# Fitting an antibody to a Nif11 surface

The surface this antibody Fv covers belongs to a Nif11 domain-containing protein from Prochlorococcus. It includes an acidic loop carrying a tyrosine, a helix bearing two lysines, and another helix offering histidine, glutamate and tryptophan.

Target: MLHQADFLREVENSLSYKPYKESLLATCDENGVLTIEDANKMLADHGHDFEEVLEDPYDSDPIKLRERNAHELLAWLGY

Starting binder: VH: QVQLVESGAEVKKPGSSVKVSCKASGGSLSRLIISWVRQAPGRGLEWMGRFDFSSGGTNYAQNFPGRVTITADKSTSTVYMELRSLTSDDTAVYYCARSKGFHLLDVWGQGTMVTVSS VL: AIRMTQSPSTLSASVGDRVTITCRASQTINYDVAWYQQKPGKAPKLLIYDDDYLESGVPSRFSGSGSGTEFTLTISSLQPDDFATYYCQQVDDGLIITFGQGTRLEIK

A model of the two together, with the target as the first chain:
């Protein structure tokens, strides 16, 4: 499993970092929240799942992570 | 929530080294990233480098060439920053900080004053 | 390395004023800017990241904006608790963190 920093660097090498982040933020609701489906896909695309987030919310606000806040999930992934 | 507690203040002579510790508690180590930031009296913030517990990797700022080493002891959840070849210009408060993501410093230690006097 | 230059270096203002602090990068930034507040004798506090997203517990009178090379922090109605030093921060492609030199916001 890739570490956040290693994963972020790999994304930059193959994809533009800022357009990806902006595209993801455009999919959330008016409160900055992703649907369960979108959050699960985002995590799966990075080799993670929500169980990891819920068990170890190390980098972010645990409440907002549980609520699927897009900014907090992006930060959790290293963005 | 993660808490960071740093070692006590130090007084050092020029040419010596200092090693400041930062003990993390209240969170998981598996994804923990600790940065070191210093601040000279009346001056701004200066990032020095980071340690990543998951990979054991480090990154260093270029303005401390060869002088900074950041290490960790997983068994004690402690990160160390060693600064060598001290001069009076190194007198500063040294902070450790946890990263939210890779670069957002959201939890800070209390700071360690290091005084280098001739 | 990317340099971050803040302006003004010192800003005198009164309670209730609208204030704006600017941070300019030496080249286009690929990552978002973050803002920190620091009071004397205290560690910095993360206020804003992702250019305009408020950290939990930060009052809504704080806002961020900007893109490319110019980024701003605005306080819409200055309160006594807001007198502090403010730093912008960026990260580059080598994951090196750089702070602006700081803006000290003083009571007039």
């Amino acid at each position: 499993m890739l570490h956040q920093a290693d994963f972020l660097r790999e994304v930059e090498n193959s994809l533009s970092y800022k357009p990806y982040k902006e595209s993801l933020l455009a999919t959330c609701d008016e409160n900055g929240v992703l649907t369960i489906e979108d959050a699960n896909k985002m995590l799966a695309d990075h080799g993670h799942d929500f169980e990891e987030v819920l068990e170890d919310p190390y980098d972010s606000d645990p409440i907002k992570l549980r609520e699927r806040n897009a900014h907090e999930l992006l930060a959790w992934l290293g963005y | 929530q993660v808490q960071l507690v740093e070692s006590g203040a130090e007084v050092k002579k020029p040419g010596s080294s200092v090693k400041v510790s930062c003990k993390a508690s209240g969170g998981s180590l598996s994804r923990l990233i600790i940065s070191w930031v210093r601040q000279a009296p009346g001056r701004g913030l200066e990032w020095m480098g980071r340690f990543d517990f998951s990979s054991g990797g480090t990154n260093y700022a270029q303005n401390f060439p060869g002088r900074v080493t950041i290490t960790a002891d997983k068994s004690t959840s402690t990160v160390y920053m060693e600064l060598r070849s001290l001069t009076s210009d190194d007198t500063a408060v040294y902070y450790c900080a946890r990263s939210k993501g890779f670069h957002l410093l959201d939890v800070w230690g209390q700071g360690t004053m290091v005084t280098v006097s001739s | 390395a990317i340099r971050m230059t803040q302006s003004p270096s010192t800003l005198s203002a009164s309670v209730g004023d609208r204030v704006t602090i600017t941070c300019r990068a030496s080249q286009t930034i690929n990552y978002d800017v973050a803002w920190y507040q620091q009071k004397p004798g205290k560690a910095p506090k993360l206020l804003i990241y992702d250019d305009d997203y408020l950290e939990s517990g930060v009052p809504s009178r704080f806002s961020g904006s900007g893109s490319g090379t110019e980024f701003t922090l605005t306080i819409s109605s200055l309160q006594p608790d807001d007198f502090a030093t403010y730093y912008c921060q960026q990260v580059d492609d080598g994951l090196i963190i750089t702070f602006g030199q700081g803006t000290r916001l003083e009571i007039k």

Every effect rests on a computer's assessment of a predicted interface, so neither structures nor outcomes are measured. Binder residues carry VH or VL, and all others are the target's. Numbering is sequential along each chain. Each round mutates the parent sequence, the best design so far.

## CDR-H3 and the VL loops

Problem 1: Could VH G101->E, in CDR-H3, boost predicted binding?

Solution: No, binding is predicted to fall sharply. The glycine forms a backbone-to-backbone hydrogen bond with A75, and the variant cannot be placed reliably. Such a close approach may leave little room for a charged side chain.

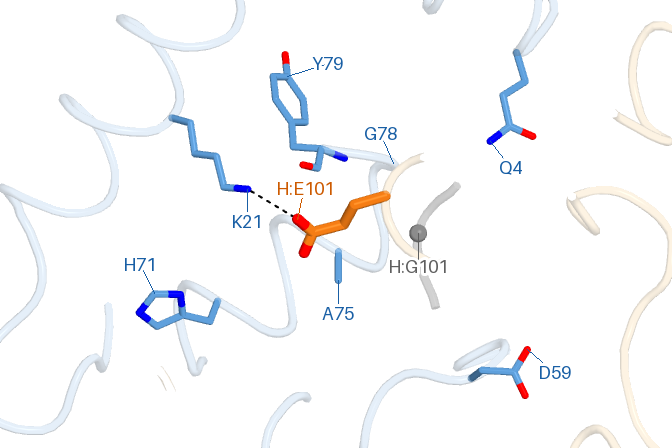
VH G101->E near target H71, A75 and G78, with the old side chain gray, the new one orange and target residues blue. Each close-up shows one of several predicted models, with close polar atoms joined by dashes; some don't hold up in repeat predictions, and the text doesn't count them.

Problem 2: Is binding better after VH S54->T + VH S99->Y + VL Y53->I, or not?

Solution: It is predicted to be far worse. The serines only graze the target, whereas VL Y53 in CDR-L2 hydrogen-bonds to K64 and N69 and rests against H71. Losing that ring is a plausible cause, but the new pose is uncertain and no mutation is isolated.

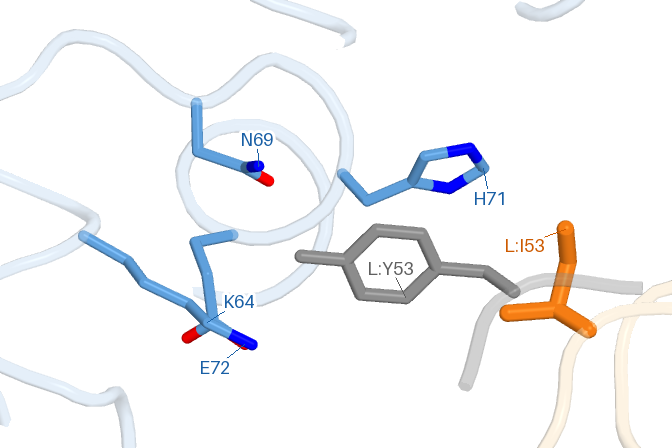
VL Y53->I beside target K64, N69, H71 and E72.

Problem 3: How does VL L95->I, in CDR-L3, fare against the parent sequence?

Solution: About equally, by prediction. Leucine lies against L8 and isoleucine against R9, apparently an even trade.

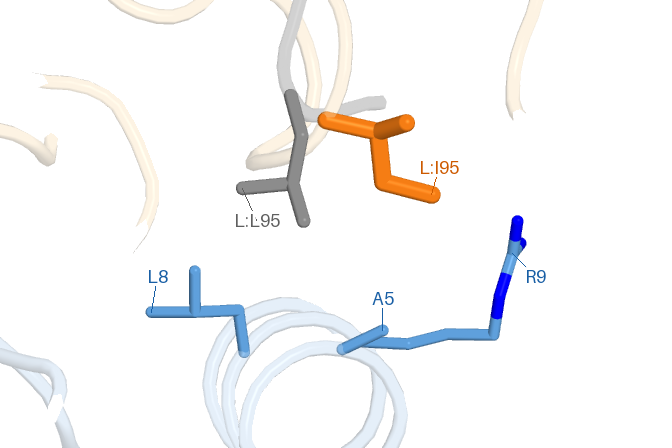
VL L95->I near target A5, L8 and R9.

Problem 4: Is binding lost with VL Y31->R + VL D51->S + VL G94->N, one in each VL loop?

Solution: No, it is predicted to be preserved. VL 31 leaves Y17 to brush E22 and L25, VL 51 loses its salt bridge to K18, and VL 94 still makes no lasting contact. The binder shifts, and VH R98 loses its hydrogen bond to the Y58 backbone. These losses do not explain the level result.

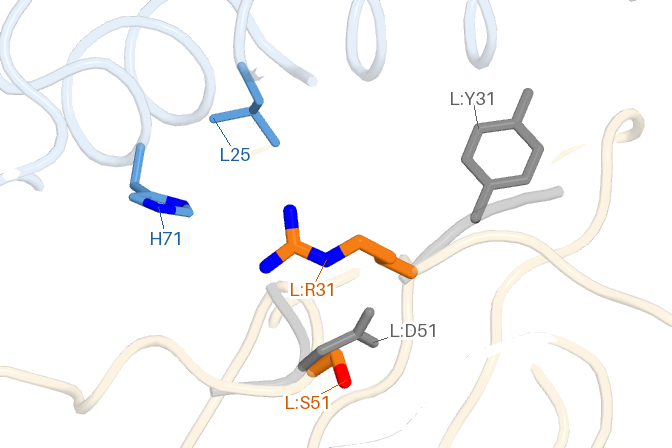
VL Y31->R + VL D51->S near target L25 and H71, with the old binder overlaid on the new pose.

## CDR-H1 and the acidic loop

Problem 5: Is the VH L32->R variant predicted to bind less or more tightly?

Solution: About as tightly, in the model. Arginine keeps the contact with Y58 and adds salt bridges to D56 and D59. However, the binder moves, breaking hydrogen bonds from VH S28 to D56 and from VH R31 and VH R98 to Y58. Gains and losses may cancel.

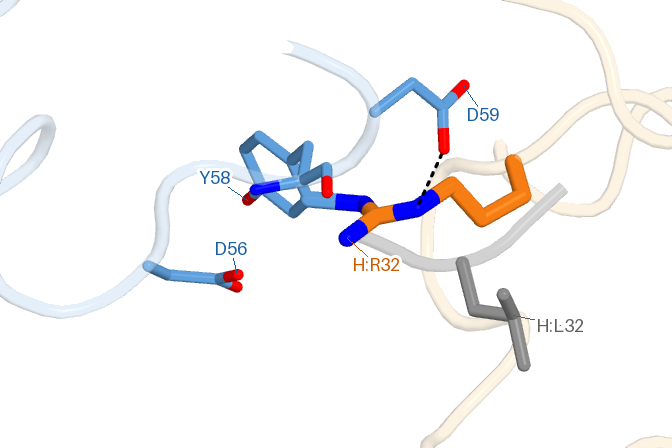
VH L32->R beside target D56, Y58 and D59.

Problem 6: Does VH L32->Y damage binding?

Solution: It doesn't; predicted binding is stable. Tyrosine lies against Y58 and D59 and hydrogen-bonds to the Y58 backbone, while VH F102 picks up Y17 and G78. VH S28 releases D56 and VH R31 releases W76, which may offset this.

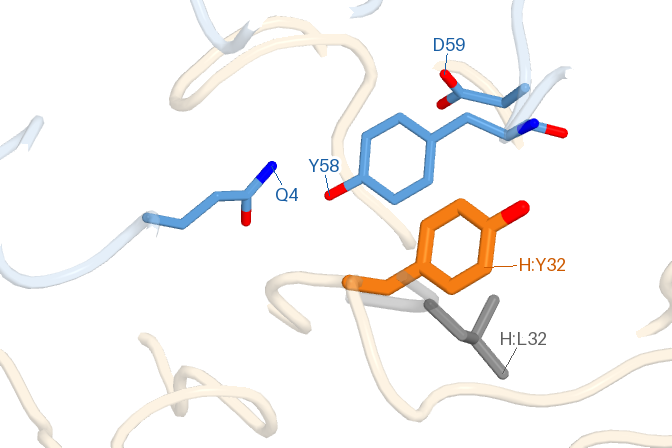
VH L32->Y near target Q4, Y58 and D59.

## The rim and the VL face

Problem 7: Could VH F102->P + VL N30->L + VL Y53->F strengthen modelled binding?

Solution: No, binding is expected to weaken greatly. In the parent sequence, VH F102 skims G78 and VL N30 skims Y17 and K18. The variant has no dependable pose. Proline may distort CDR-H3, and phenylalanine lacks the hydroxyl that VL Y53 can offer K64 and N69.

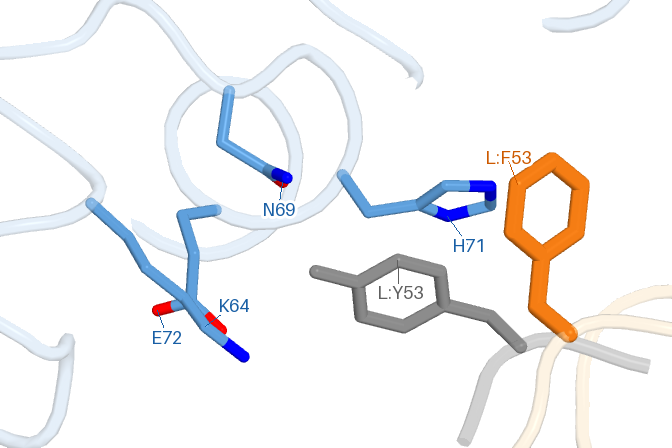
VL Y53->F among target K64, N69, H71 and E72.

Problem 8: Is binding better after VH D52->Q + VL S56->I + VL L95->M?

Solution: No, it is computed to be much worse. Beforehand, VH D52 in CDR-H2 grazes target H3, VL S56 in CDR-L2 hydrogen-bonds to D61, and VL L95 meets L8. Isoleucine cannot replace serine's hydroxyl, but without a trustworthy pose the cause stays open.

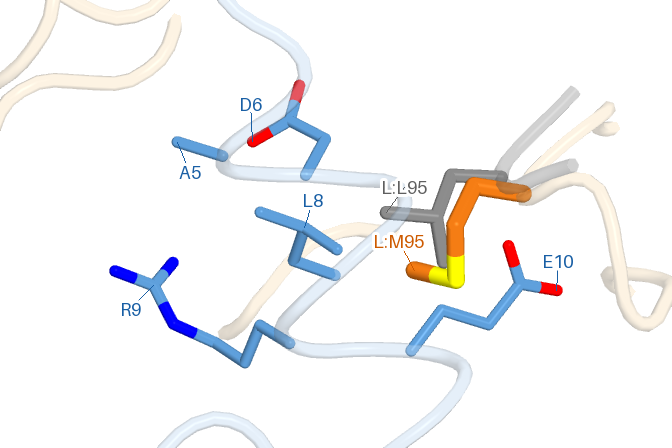
VL L95->M near target A5, L8 and R9.

Problem 9: How does the framework mutation VL Y49->E fare?

Solution: It fares worse in the prediction. Tyrosine hydrogen-bonds to E72, whereas glutamate is shorter and may repel that acid. Its own contacts cannot be established.

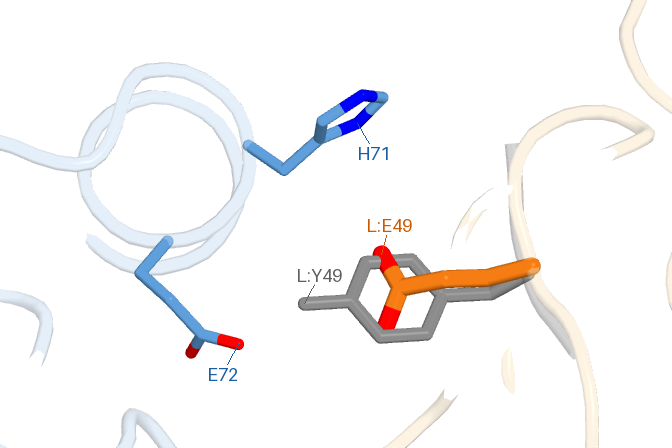
VL Y49->E beside target H71 and E72.

Problem 10: Is binding lost with VH S30->G + VH R31->Y + VL Y31->H?

Solution: Yes, expected binding declines. In CDR-H1, VH S30 hydrogen-bonds to D56 and VH R31 holds both Y58 and W76, while VL Y31 leans on Y17. Disturbing any of these could matter, and the variant's placement is too uncertain to say which.

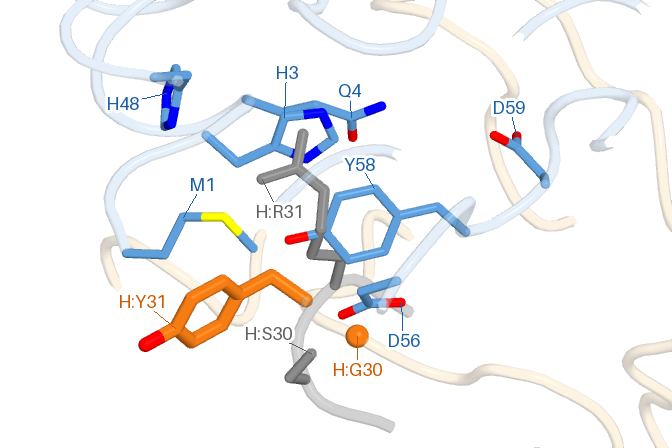
VH S30->G + VH R31->Y near target H48, D56 and Y58.

Problem 11: Does VH S55->N, in CDR-H2, make binding looser or tighter?

Solution: Neither, by prediction. Serine has no stable partner and asparagine only just reaches A5, suggesting a peripheral position.

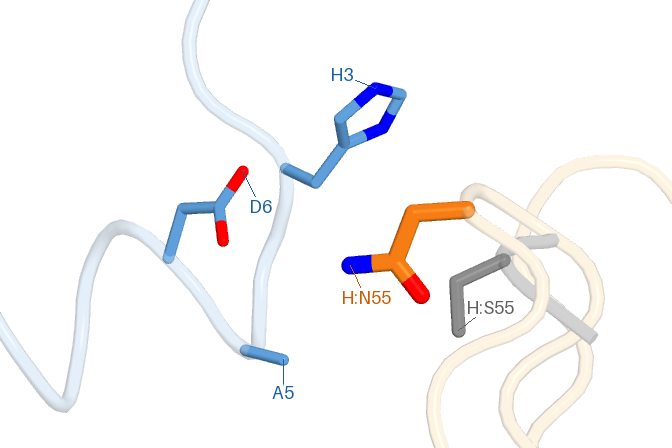
VH S55->N near target H3, A5 and D6.

Problem 12: Would you expect VL D32->F, in CDR-L1, to damage binding?

Solution: It doesn't; modelled binding improves, and this becomes the parent sequence. Aspartate's salt bridges to K18 and K21 give way to a ring nestled against Y17, K18, K21 and E22, and VL Y49 gains contact with H71. Lysine and glutamate have hydrocarbon stems beneath their charges, which probably make a good bed for an aromatic ring.

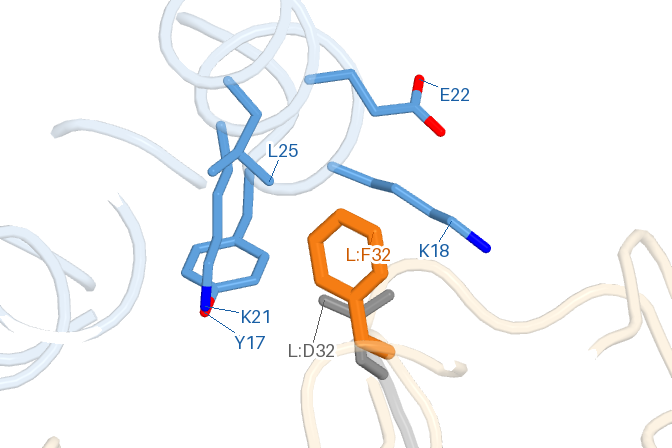
VL D32->F beside target Y17, K18, K21 and E22.

## CDR-H3 and its neighbours

Problem 13: Could VH L32->F + VH S99->P + VH G101->M boost computed binding?

Solution: No, binding is predicted to drop. Phenylalanine loses leucine's faint touch on Y58. Proline, which has no amide hydrogen, loses serine's backbone bond to Y58. Methionine presses against A75, G78 and Y79 but gives up glycine's backbone bond to A75. As the binder shifts, VH R98 trades Y58 for a salt bridge with D59, acidic VH D106 nears D59, and CDR-L1 leaves Y17. The new contacts seemingly cannot repay the losses.

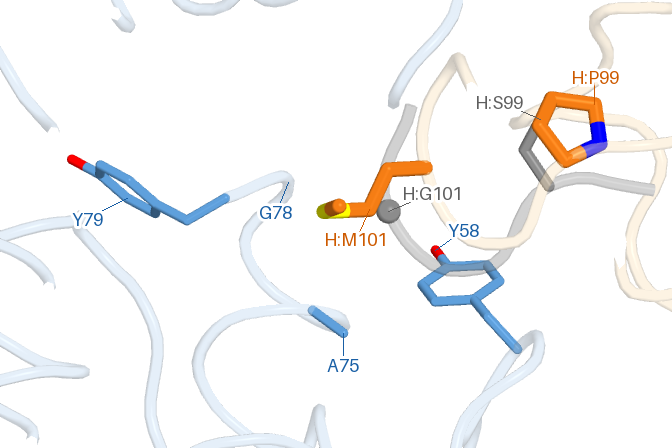
VH S99->P + VH G101->M near target Y58, A75, G78 and Y79.

Problem 14: Is binding better after VH K100->R + VL Y31->I + VL L95->F, or not?

Solution: It is predicted to be far worse. VH K100 lies along D59 and A75 and forms a salt bridge with E72, VL Y31 touches Y17, and VL L95 grazes E12. Arginine's broader tip may not fit, though no reliable pose emerges and the other mutations could contribute.

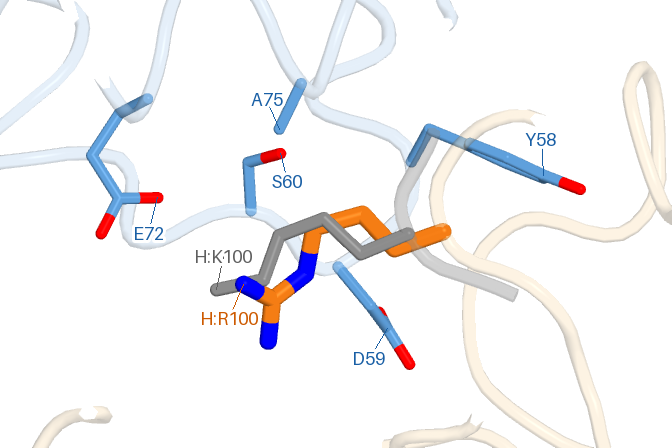
VH K100->R among target D59, S60, E72 and A75.

Problem 15: How does VH L32->R + VH L104->E + VH D106->H fare?

Solution: Far better in the prediction, and all three are carried forward. VH R32 settles against Y58, which leucine only skimmed, and hydrogen-bonds to the W76 backbone. VH 104, previously without a partner, brushes A75 and Y79. Histidine contacts and hydrogen-bonds to D59, which aspartate scarcely reached. VH R98 swaps its Y58 bond for a salt bridge with D59, VH S30 gains Y58, and VH R31 gains H48. Removing an acid near D59 plausibly helps, but credit cannot be divided. The arginine alone was neutral in the earlier parent sequence.

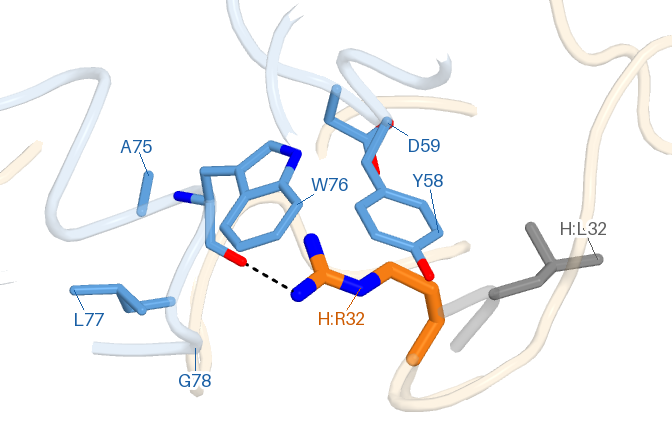
VH L32->R near target Y58, D59 and W76.

Problem 16: Is binding lost with VH H106->V + VL N30->D + VL L95->G?

Solution: No, a gain in binding is predicted, and the mutations are kept. Valine stays against D59 without histidine's hydrogen bond. VL 30 goes from grazing K18 to sitting near the like charge of E22, and glycine drops leucine's contact with E12. In the shifted pose, VH F102 and VL Y31 also leave E12, while VH K100 gains S60 but loses a bond to the D59 backbone. These contacts do not readily explain the improvement.

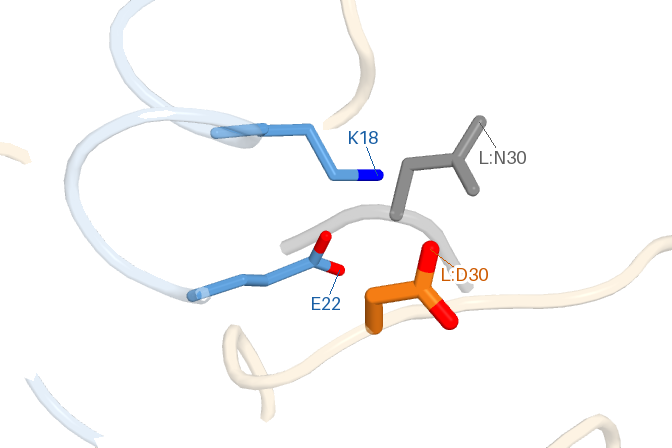
VL N30->D near target K18 and E22, with the old binder overlaid on the new pose.

## The whole interface

Round 16 gives the best design, with a confidently modelled interface and far better predicted binding than the start. It carries VH L32->R + VH L104->E + VH D106->V + VL N30->D + VL D32->F + VL L95->G.

Final binder: VH: QVQLVESGAEVKKPGSSVKVSCKASGGSLSRRIISWVRQAPGRGLEWMGRFDFSSGGTNYAQNFPGRVTITADKSTSTVYMELRSLTSDDTAVYYCARSKGFHELVVWGQGTMVTVSS VL: AIRMTQSPSTLSASVGDRVTITCRASQTIDYFVAWYQQKPGKAPKLLIYDDDYLESGVPSRFSGSGSGTEFTLTISSLQPDDFATYYCQQVDDGGIITFGQGTRLEIK

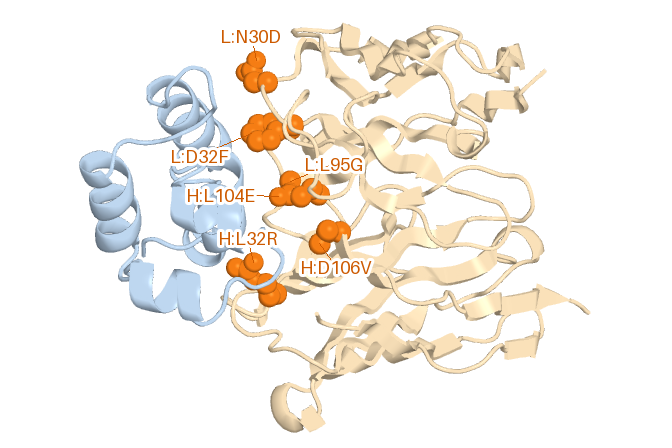
The final complex, with the target pale blue, the binder pale orange and side chains that differ from the start as orange spheres.

So what does this target want? Around Y58, D59 and W76, the predictions favor long, basic side chains: VH R31 and VH R32 against Y58 and W76, VH R98 paired with D59, and VH K100 reaching E72. Both later gains have a non-acidic residue at VH 106, although that change is never tested alone.

On the lysine-bearing helix, they favor an aromatic ring at VL 32, with acids at VL 50 and VL 93 pairing with K21 and K18. Around N69, H71 and E72, they favor keeping the tyrosines at VL 49 and VL 53, with serine at VL 56 for D61.

They argue against glutamate at VH 101 or VL 49. More tentatively, since the evidence comes from combined mutations, they discourage proline at VH 99 or VH 102 and replacement of VH R31, VH K100 or VL Y53.